# Pairing a helical minibinder with a phage tail assembly chaperone

A binder facing a surface of mixed polarity must cover the nonpolar side chains without stranding the polar ones, which give up water when buried and need new partners in return. The phage XkdN-like tail assembly chaperone (TAC) from Megasphaera posed this problem at a largely helical site, where aromatic and aliphatic groups lay among hydroxyls and charges. None of the binders described here was made or assayed; all structures and effects on binding are computed predictions.

The target sequence: MNLVDALLAADADKITAKQTEDYEVKRLSKLLGVPFILHLQEIKFRRIKELQDMATKRKKGRAPEVDYMELAASCLAEGIANEEFNDPRVLKRFKATTKEDLFTKILTSGEVTKISEKIGDLSGMDKSEEEFEEVKN

The starting 64-residue minibinder: SDDEEEREMRIIWLHILIFNVGMEIREAEAEAEDDGGDEEVEAKLERFKRRYQELREELDRALA

Folding the sequences together gives this model.
């Protein structure tokens, strides 16, 4: 079977699937008395470029400038797949207008940083030659 | 190319992480000002500053 035959026979959804990881926010688990688990997911290159473009300010006579507060928040929200945070009752309870706004209100800055690192890892940020298994001698 | 996309992805995420750690530094500096001389607070601040510098250096290499 050559490469083309393998691609045509493959399940396209599995080939294009996002990398995922479940991440527990232990502080919230303790406060709520139930496991608070985020379903983290990869952000594909095309999508993060769209988010970056949306966060870019363009002013006459100035180079385009990325608003990293906006980009960081939108990438956090994109990398958290949980549908529970779209529930309007939850959003209203925390006076949030979006999932993005909700996370800034219920997560600490340290939690945001760690979760964003995990989403970045899932998205290929840490792929380097040093991560290949070297021969153990 | 795939290599250029990986490099650009890494650059974008490095900027995001640098921003996030920068916010943690600002918060820790405010805490240190309130609790002046607390060794645990100062150690936390030093760790964040070191992480920030590491990310900056990684970004500089990616941009080179």
């Amino acid at each position: 079977m050559n490469l083309v035959d393998a691609l045509l026979a493959a399940d396209a959804d599995k080939i294009t699937a996002k990398q995922t990881e479940d991440y527990e926010v232990k502080r919230l688990s303790k406060l709520l008395g139930v496991p608070f688990i985020l379903h983290l997911q990869e952000i594909k290159f095309r999508r993060i470029k769209e988010l970056q473009d949306m966060a870019t300010k363009r002013k006459k006579g100035r180079a385009p400038e990325v608003d990293y507060m906006e980009l960081a928040a939108s990438c956090l929200a994109e990398g958290i797949a949980n549908e529970e945070f779209n529930d309007p009752r939850v959003l209203k309870r925390f006076k949030a207008t979006t999932k993005e706004d909700l996370f800034t209100k219920i997560l600490t800055s340290g939690e945001v940083t760690k979760i964003s690192e995990k989403i970045g890892d899932l998205s290929g940020m840490d792929k380097s030659e040093e991560e290949f298994e070297e021969v153990k001698n | 190319s795939d290599d250029e996309e990986e490099r650009e992805m890494r650059i974008i995420w490095l900027h995001i992480l640098i921003f996030n750690v920068g916010m943690e530094i600002r918060e820790a500096e405010a805490e240190a000002e309130d609790d002046g001389g607390d060794e645990e607070v100062e150690a936390k601040l030093e760790r964040f500053k070191r992480r920030y510098q590491e990310l900056r250096e990684e970004l500089d290499r990616a941009l080179a």

The binder laid its first helix across the site. At one end, its E5 and E8 met target F45, with E8 also pairing with K49. In the middle, binder W13 lay against target I43, I48, I119 and their neighbours, and at the far end binder E24 and E27 reached target T113 and S109. From the second helix, binder R51 paired with target E117.

Each mutant was made from the reference, the best design up to that point, and its substitutions were carried forward only if it was predicted to bind better.

## 1. L17A+E24D+R51G

L17A+E24D+R51G probably impaired binding severely. The mutant could not be placed reliably on the target, so its contacts were unknown. In the reference, binder L17 had covered target S116, E117 and M125, binder E24 had hydrogen-bonded to target T113, and binder R51 had paired with target E117. All the replacements were shorter, and glycine also destabilizes helices, but the blame could not be apportioned.

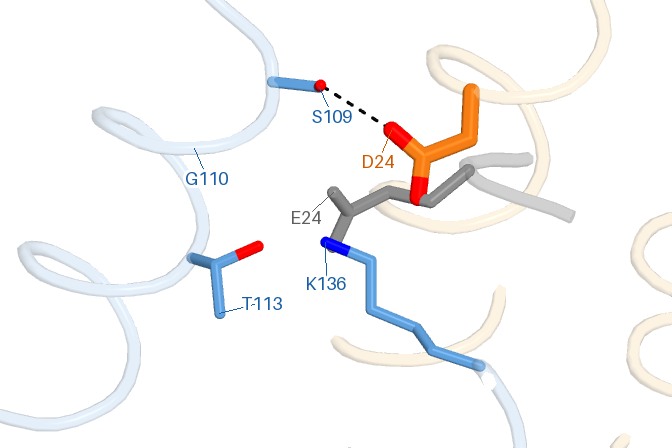
E24D near target S109, G110 and T113, with the old side chain gray, the new one orange and target residues blue. Only one of the repeated predictions is pictured each time, with dashes for its possible hydrogen bonds; only those that persist from model to model count as bonds in the text.

## 2. I12L+L17I+E27K

For I12L+L17I+E27K, the verdict was a probable impairment. Binder L12 kept the contacts with target I48 and Q52. Binder I17, branching closer to the backbone than leucine, no longer reached target M125, and binder K27 only grazed target S109, where glutamate had made a hydrogen bond. Either loss may have contributed.

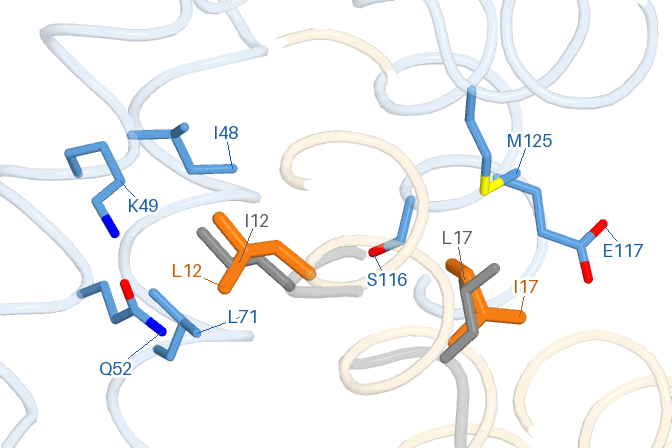
L17I and I12L beside target I48, Q52, S116, E117 and M125.

## 3. E8L

When E8L was assessed, the binder fell far short of the reference in predicted binding. Leucine still touched target F45 but lost both the packing and the salt bridge with K49. Target M125 also exchanged its contact with binder L17 for one with M9. Since this substitution stood alone, it suggested that the carboxylate facing the target's lysine supplied something that nonpolar contact could not replace.

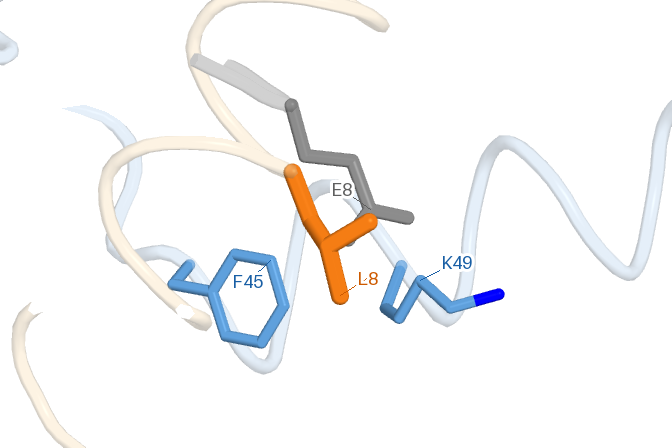
E8L next to target F45 and K49.

## 4. R51V

In this model, R51V appeared to leave the binder no better or worse at binding. The salt bridge from its second helix to target E117 disappeared, and the valine touched target V135 instead. The ion pair may have been worth little, as is common where water competes for the charges, or the new contact may have compensated. The reference kept R51.

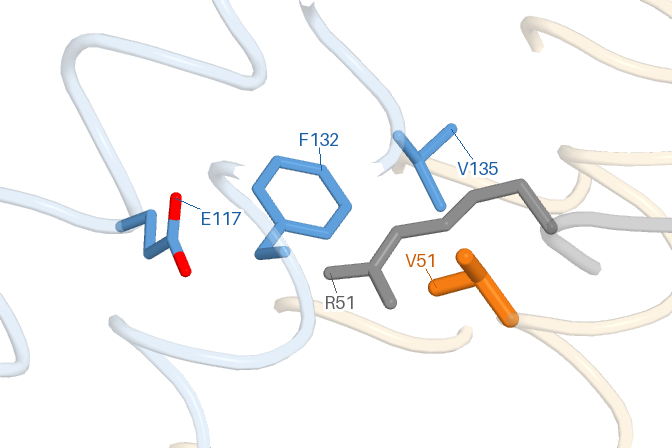
R51V with target E117, F132 and V135.

## 5. N20L

With N20L, the binder was predicted to hold the target more firmly. Leucine retained asparagine's contact with target T113 and added A72. Nearby, binder M23 reached target M69, and binder E24 gained hydrogen bonds to target S109 and the backbone of G110. An amide is costly to shield from water without a partner, so a nonpolar group plausibly suited the methyl groups of alanine and threonine better. This mutant became the reference.

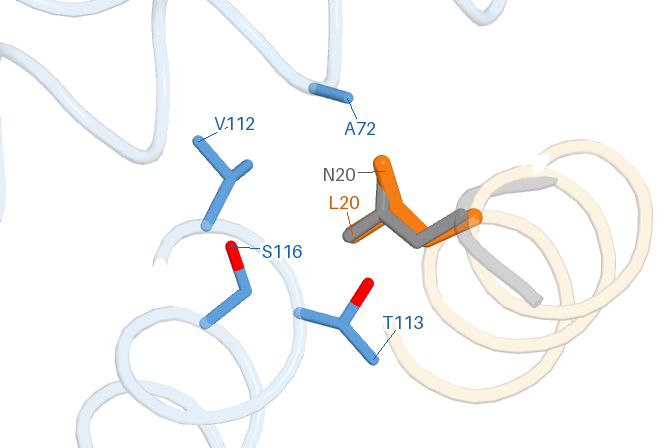
N20L among target A72, V112, T113 and S116.

## 6. E6D+H15Q+L17F

With E6D+H15Q+L17F, the binder was expected to grip the target better. Binder Q15 stayed against target Y68 and added a hydrogen bond to it, while binder F17 brought a broader, aromatic face to target S116, E117 and M125. The shorter D6 gave up the binder's salt bridge to target K127, although binder R10 gained contact with target E129. No substitution could be credited separately, and all three entered the reference.

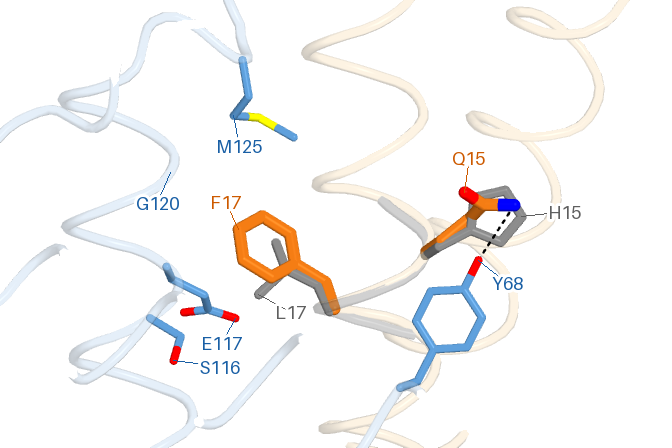
L17F and H15Q beside target Y68, S116, E117 and M125.

## 7. E8V+R10M+I12L

E8V+R10M+I12L probably weakened binding. Binder V8 touched target F45 but not K49. Binder M10 remained against target M125 and reached F132, but lacked arginine's salt bridge to E129. Binder L12 kept its predecessor's partners. Charge pairing had thus been traded for nonpolar contact, and the result agreed with that of E8L.

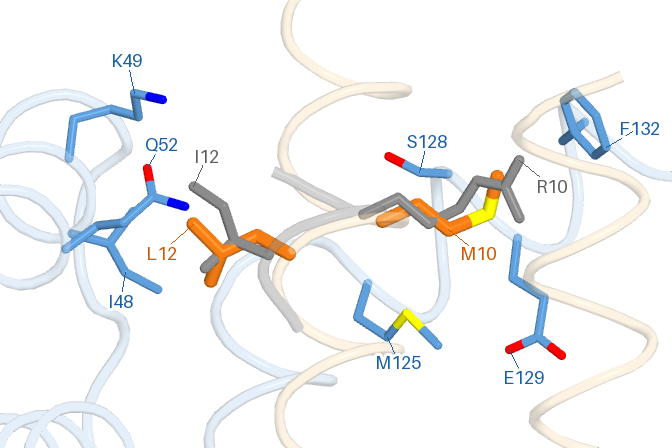
R10M and I12L with target I48, Q52, M125, E129 and F132.

## 8. R10H+I12N+F19E

R10H+I12N+F19E amounted to a probable large impairment. Binder H10 lost the pairing with target E129 and scarcely reached M125. Binder N12 hydrogen-bonded to target Q52 but left I48, and binder E19 kept target Y68 but lost M69. Neither the new hydrogen bond nor a contact gained between binder E24 and target T113 seemed to repay the lost packing and ion pair.

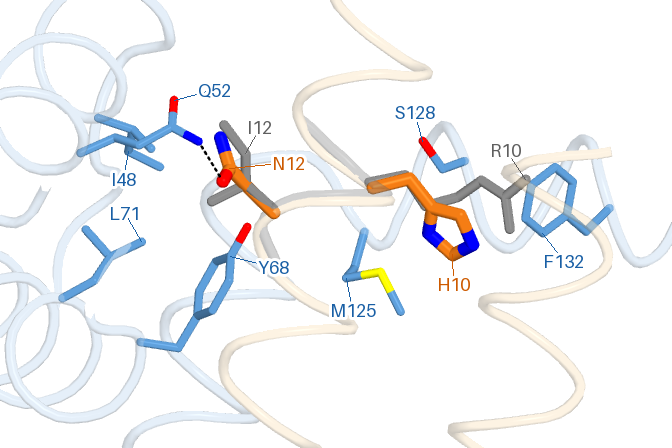
R10H and I12N near target I48, Q52 and M125.

## 9. L20I+E24S+E27S

On assessment, L20I+E24S+E27S underperformed the reference in the model. Binder I20 met target A72 and T113 as leucine had, so suspicion fell mainly on the serines. Binder S24 lost the hydrogen bonds to target S109, T113 and the G110 backbone, and binder S27 made no lasting contact. Serine can form hydrogen bonds, but here it was probably too short.

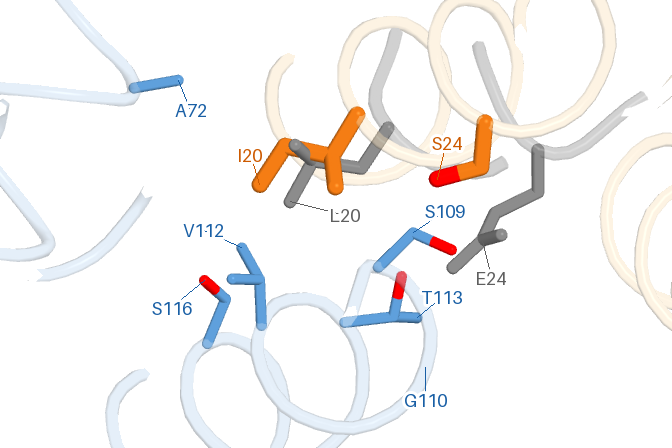
L20I and E24S facing target A72, S109, G110 and T113.

## 10. M9R+E27D+F48L

In this model, M9R+E27D+F48L appeared to leave the binder better at binding. Binder R9 kept target F45, left I48, lay along G124 and M125, and hydrogen-bonded to the backbone of S123. Arginine's long stem and polar tip plausibly suited this junction of helix and loop, despite the like charge of target K127 nearby.

Binder D27 preserved the hydrogen bond to target S109, and binder position 48 remained off the interface. Binder L20 and E24 gained packing against target V112 and G110 respectively, while binder R10 lost its packing against target E129. The three substitutions, whose effects were not separated, passed into the reference.

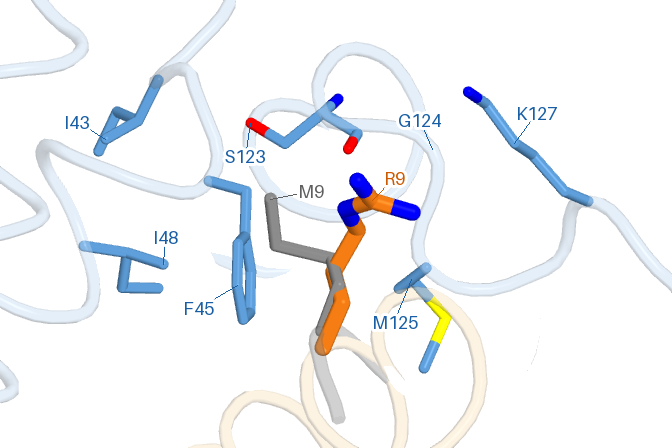
M9R among target F45, I48, S123, G124, M125 and K127.

## 11. R51K

With R51K, the binder was computed to hold the target just as firmly. Lysine preserved the salt bridge to target E117. Taken with R51V, this implied that the position was tolerant, and the arginine stayed.

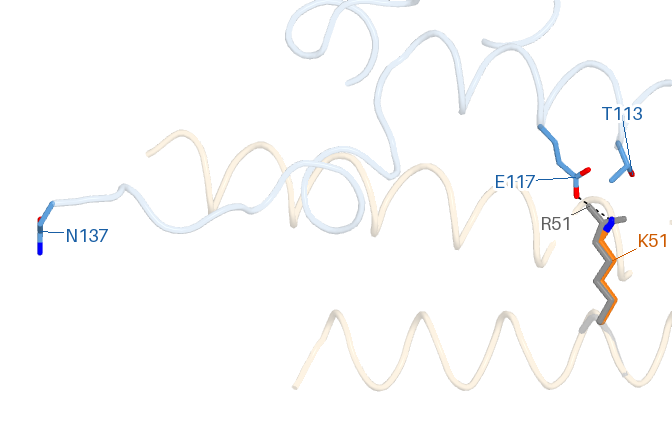
R51K near target T113, E117 and N137.

## 12. E5L+W13Y+F19I

With E5L+W13Y+F19I, the modelled grip on the target was poorer. Binder L5 still met target F45, and binder I19 still met target Y68 and M69. The conspicuous change was at binder position 13, where tyrosine hydrogen-bonded to target S123 and kept G120 and M125, but lost I43, I48, C75 and I119. Although binder I16 picked up target C75, the smaller ring probably left this nonpolar pocket underfilled.

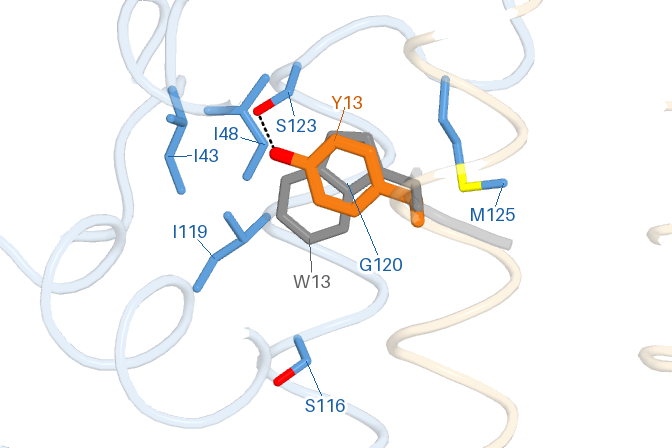
W13Y among target I43, I48, I119, G120, S123 and M125.

## 13. E8F+R10M+M23Y

E8F+R10M+M23Y probably impaired binding. Binder F8 touched target F45 but abandoned K49, and binder M10 only brushed target M125, where arginine had formed salt bridges with D126 and E129. Binder Y23 kept methionine's contact with target M69, and binder E24 regained its hydrogen bond to the target's G110 backbone. Lost charge pairing was again the likeliest explanation.

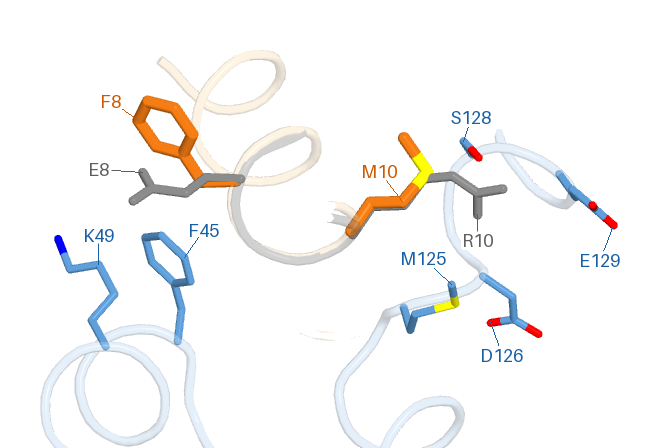
E8F and R10M beside target F45, K49, M125, D126 and E129.

## 14. R51K+Y52R+E54S

R51K+Y52R+E54S was probably a wash. Binder K51 paired with target E117, while binder positions 52 and 54, also on the second helix, had no persistent target contact before or after. The interface was essentially unaltered, and the reference stood.

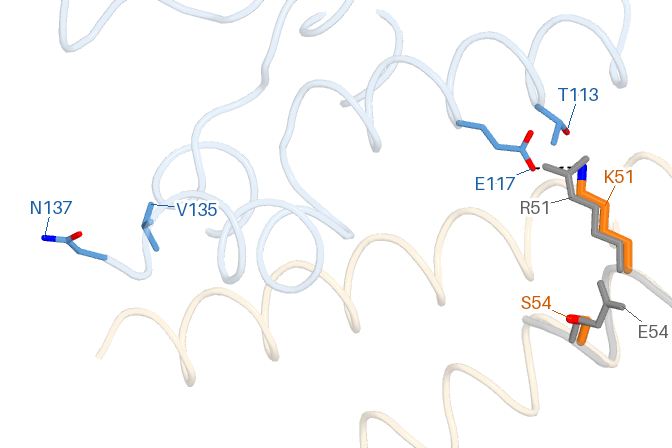
R51K and E54S with target T113, E117, V135 and N137.

## 15. W13H+F19L+E58Y

Once assessed, W13H+F19L+E58Y trailed the reference by a wide margin in predicted binding. No dependable bound arrangement emerged. Binder E58 had lain off the interface, whereas binder F19 had covered target Y68 and M69. Histidine is smaller and more polar than tryptophan, so poor filling of the pocket around binder position 13 was a plausible, though unisolated, cause.

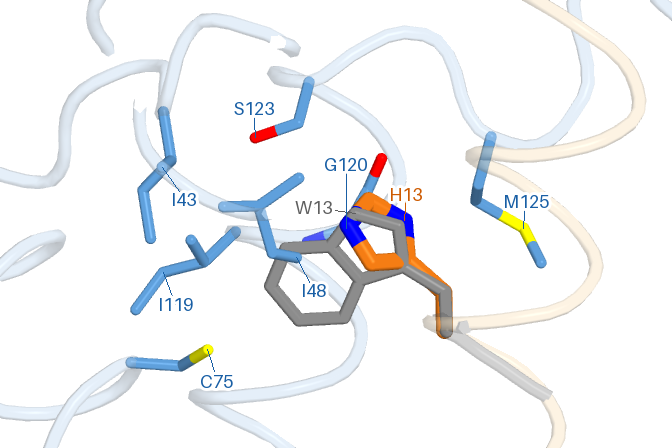
W13H, with the mutant laid onto the earlier design's pose, among target I43, I48, C75, I119 and M125.

## 16. E5F+F19E+E24L

In this model, E5F+F19E+E24L appeared to leave the binder worse at binding. Binder F5 kept target F45, and binder E19 kept target Y68 and M69, though it brought a charge to a largely nonpolar patch. Binder L24 touched target S109 and T113 but could not hydrogen-bond through its side chain. Binder M23 gained target S109, but binder R9 lost target M125 and the S123 hydrogen bond, and binder L20 lost target V112. The disturbance thus extended beyond the substituted positions.

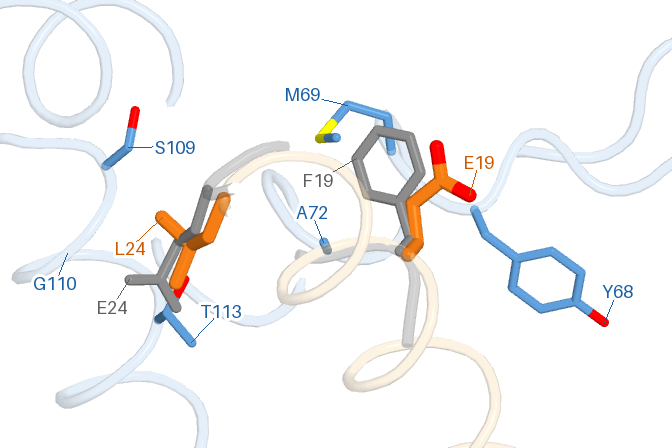
E24L and F19E facing target Y68, M69, S109, G110 and T113.

## 17. L20A+R51K+E58Q

With L20A+R51K+E58Q, the binder was predicted to hold the target about as firmly as before. Binder A20 lost target A72 and V112 but still touched T113 and hydrogen-bonded to it through the binder's backbone. Binder M23 lost target M69, binder K51 kept the salt bridge, and binder Q58 stayed clear of the target. The lost packing carried no evident penalty, so the earlier gain from N20L may have owed more to removing the amide than to adding bulk. The reference was retained.

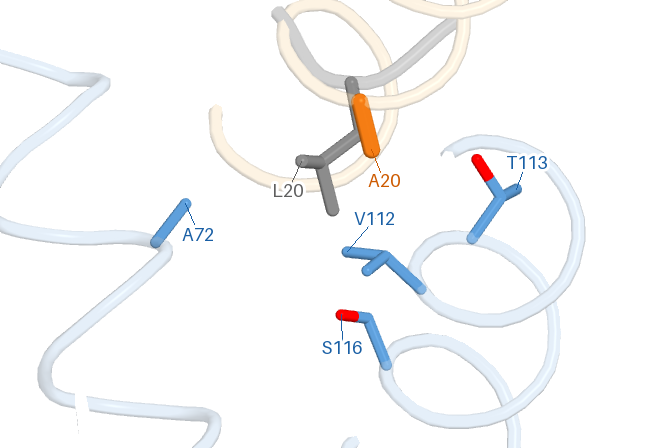
L20A among target A72, V112, T113 and S116.

## 18. E8A+I16W+F19L

With E8A+I16W+F19L, the binder was expected to grip the target far worse. The model found no trustworthy placement for it. Alanine could not reproduce binder E8's pairing with target K49, and leucine offered target Y68 and M69 no aromatic face. Binder I16 had fitted against target L71 and A72, where tryptophan may have been too bulky. These possible causes could not be separated.

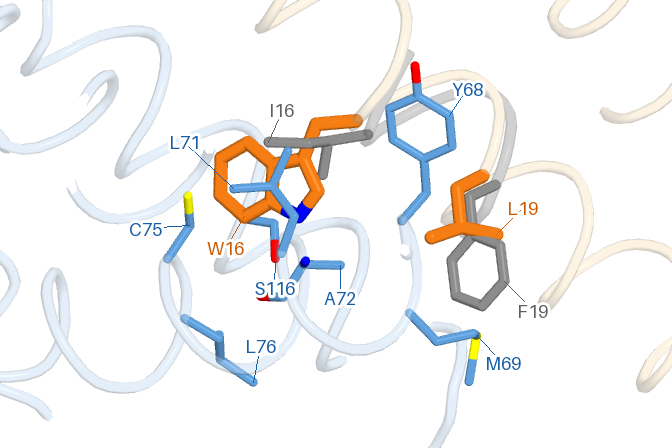
I16W and F19L beside target Y68, M69, L71, A72 and C75.

## What the target wanted from a binder

The best design was mutant 10, which carried E6D+M9R+H15Q+L17F+N20L+E27D+F48L. It was predicted to bind far better than the starting design, with a confidently modelled interface.

Its sequence: SDDEEDRERRIIWLQIFIFLVGMEIRDAEAEAEDDGGDEEVEAKLERLKRRYQELREELDRALA

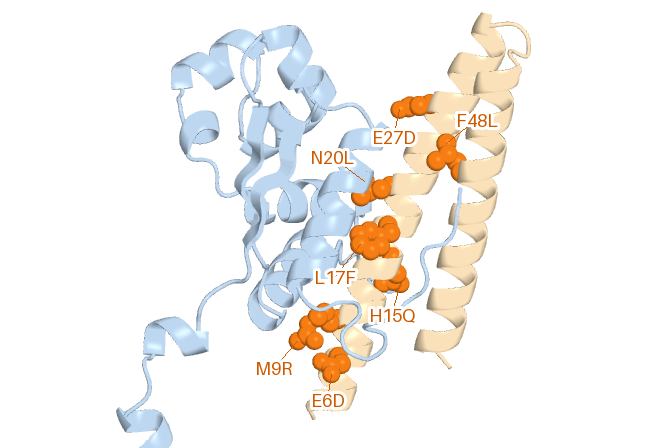
The whole final complex, with the target pale blue, the binder pale orange and the side chains that differ from the start as orange spheres.

The predictions favored a first helix with a nonpolar centre. Binder W13 filled the pocket lined by target I43, I48, C75 and I119, flanked by aliphatic binder I12 and I16. The binder's aromatic F17 and F19 covered target M125 and the Y68/M69 patch respectively. Binder position 20, facing target A72 and T113, did better with leucine than asparagine and also tolerated alanine.

Around this centre, the predictions favored polar groups able to reach their partners: binder E8 for target K49, binder R10 for target D126 and E129, binder E24 for target T113, and an acid at binder position 27 for target S109. Binder R9 and Q15 added hydrogen bonds to the target's S123 backbone and Y68. Binder position 51 mattered little.

The clearest thing to avoid was a nonpolar replacement for binder E8, whose effect was isolated in E8L. Evidence from combined substitutions also argued against smaller rings at binder position 13, great bulk at 16, a negative charge at 19, and loss of the long charged side chains at 10 and 24.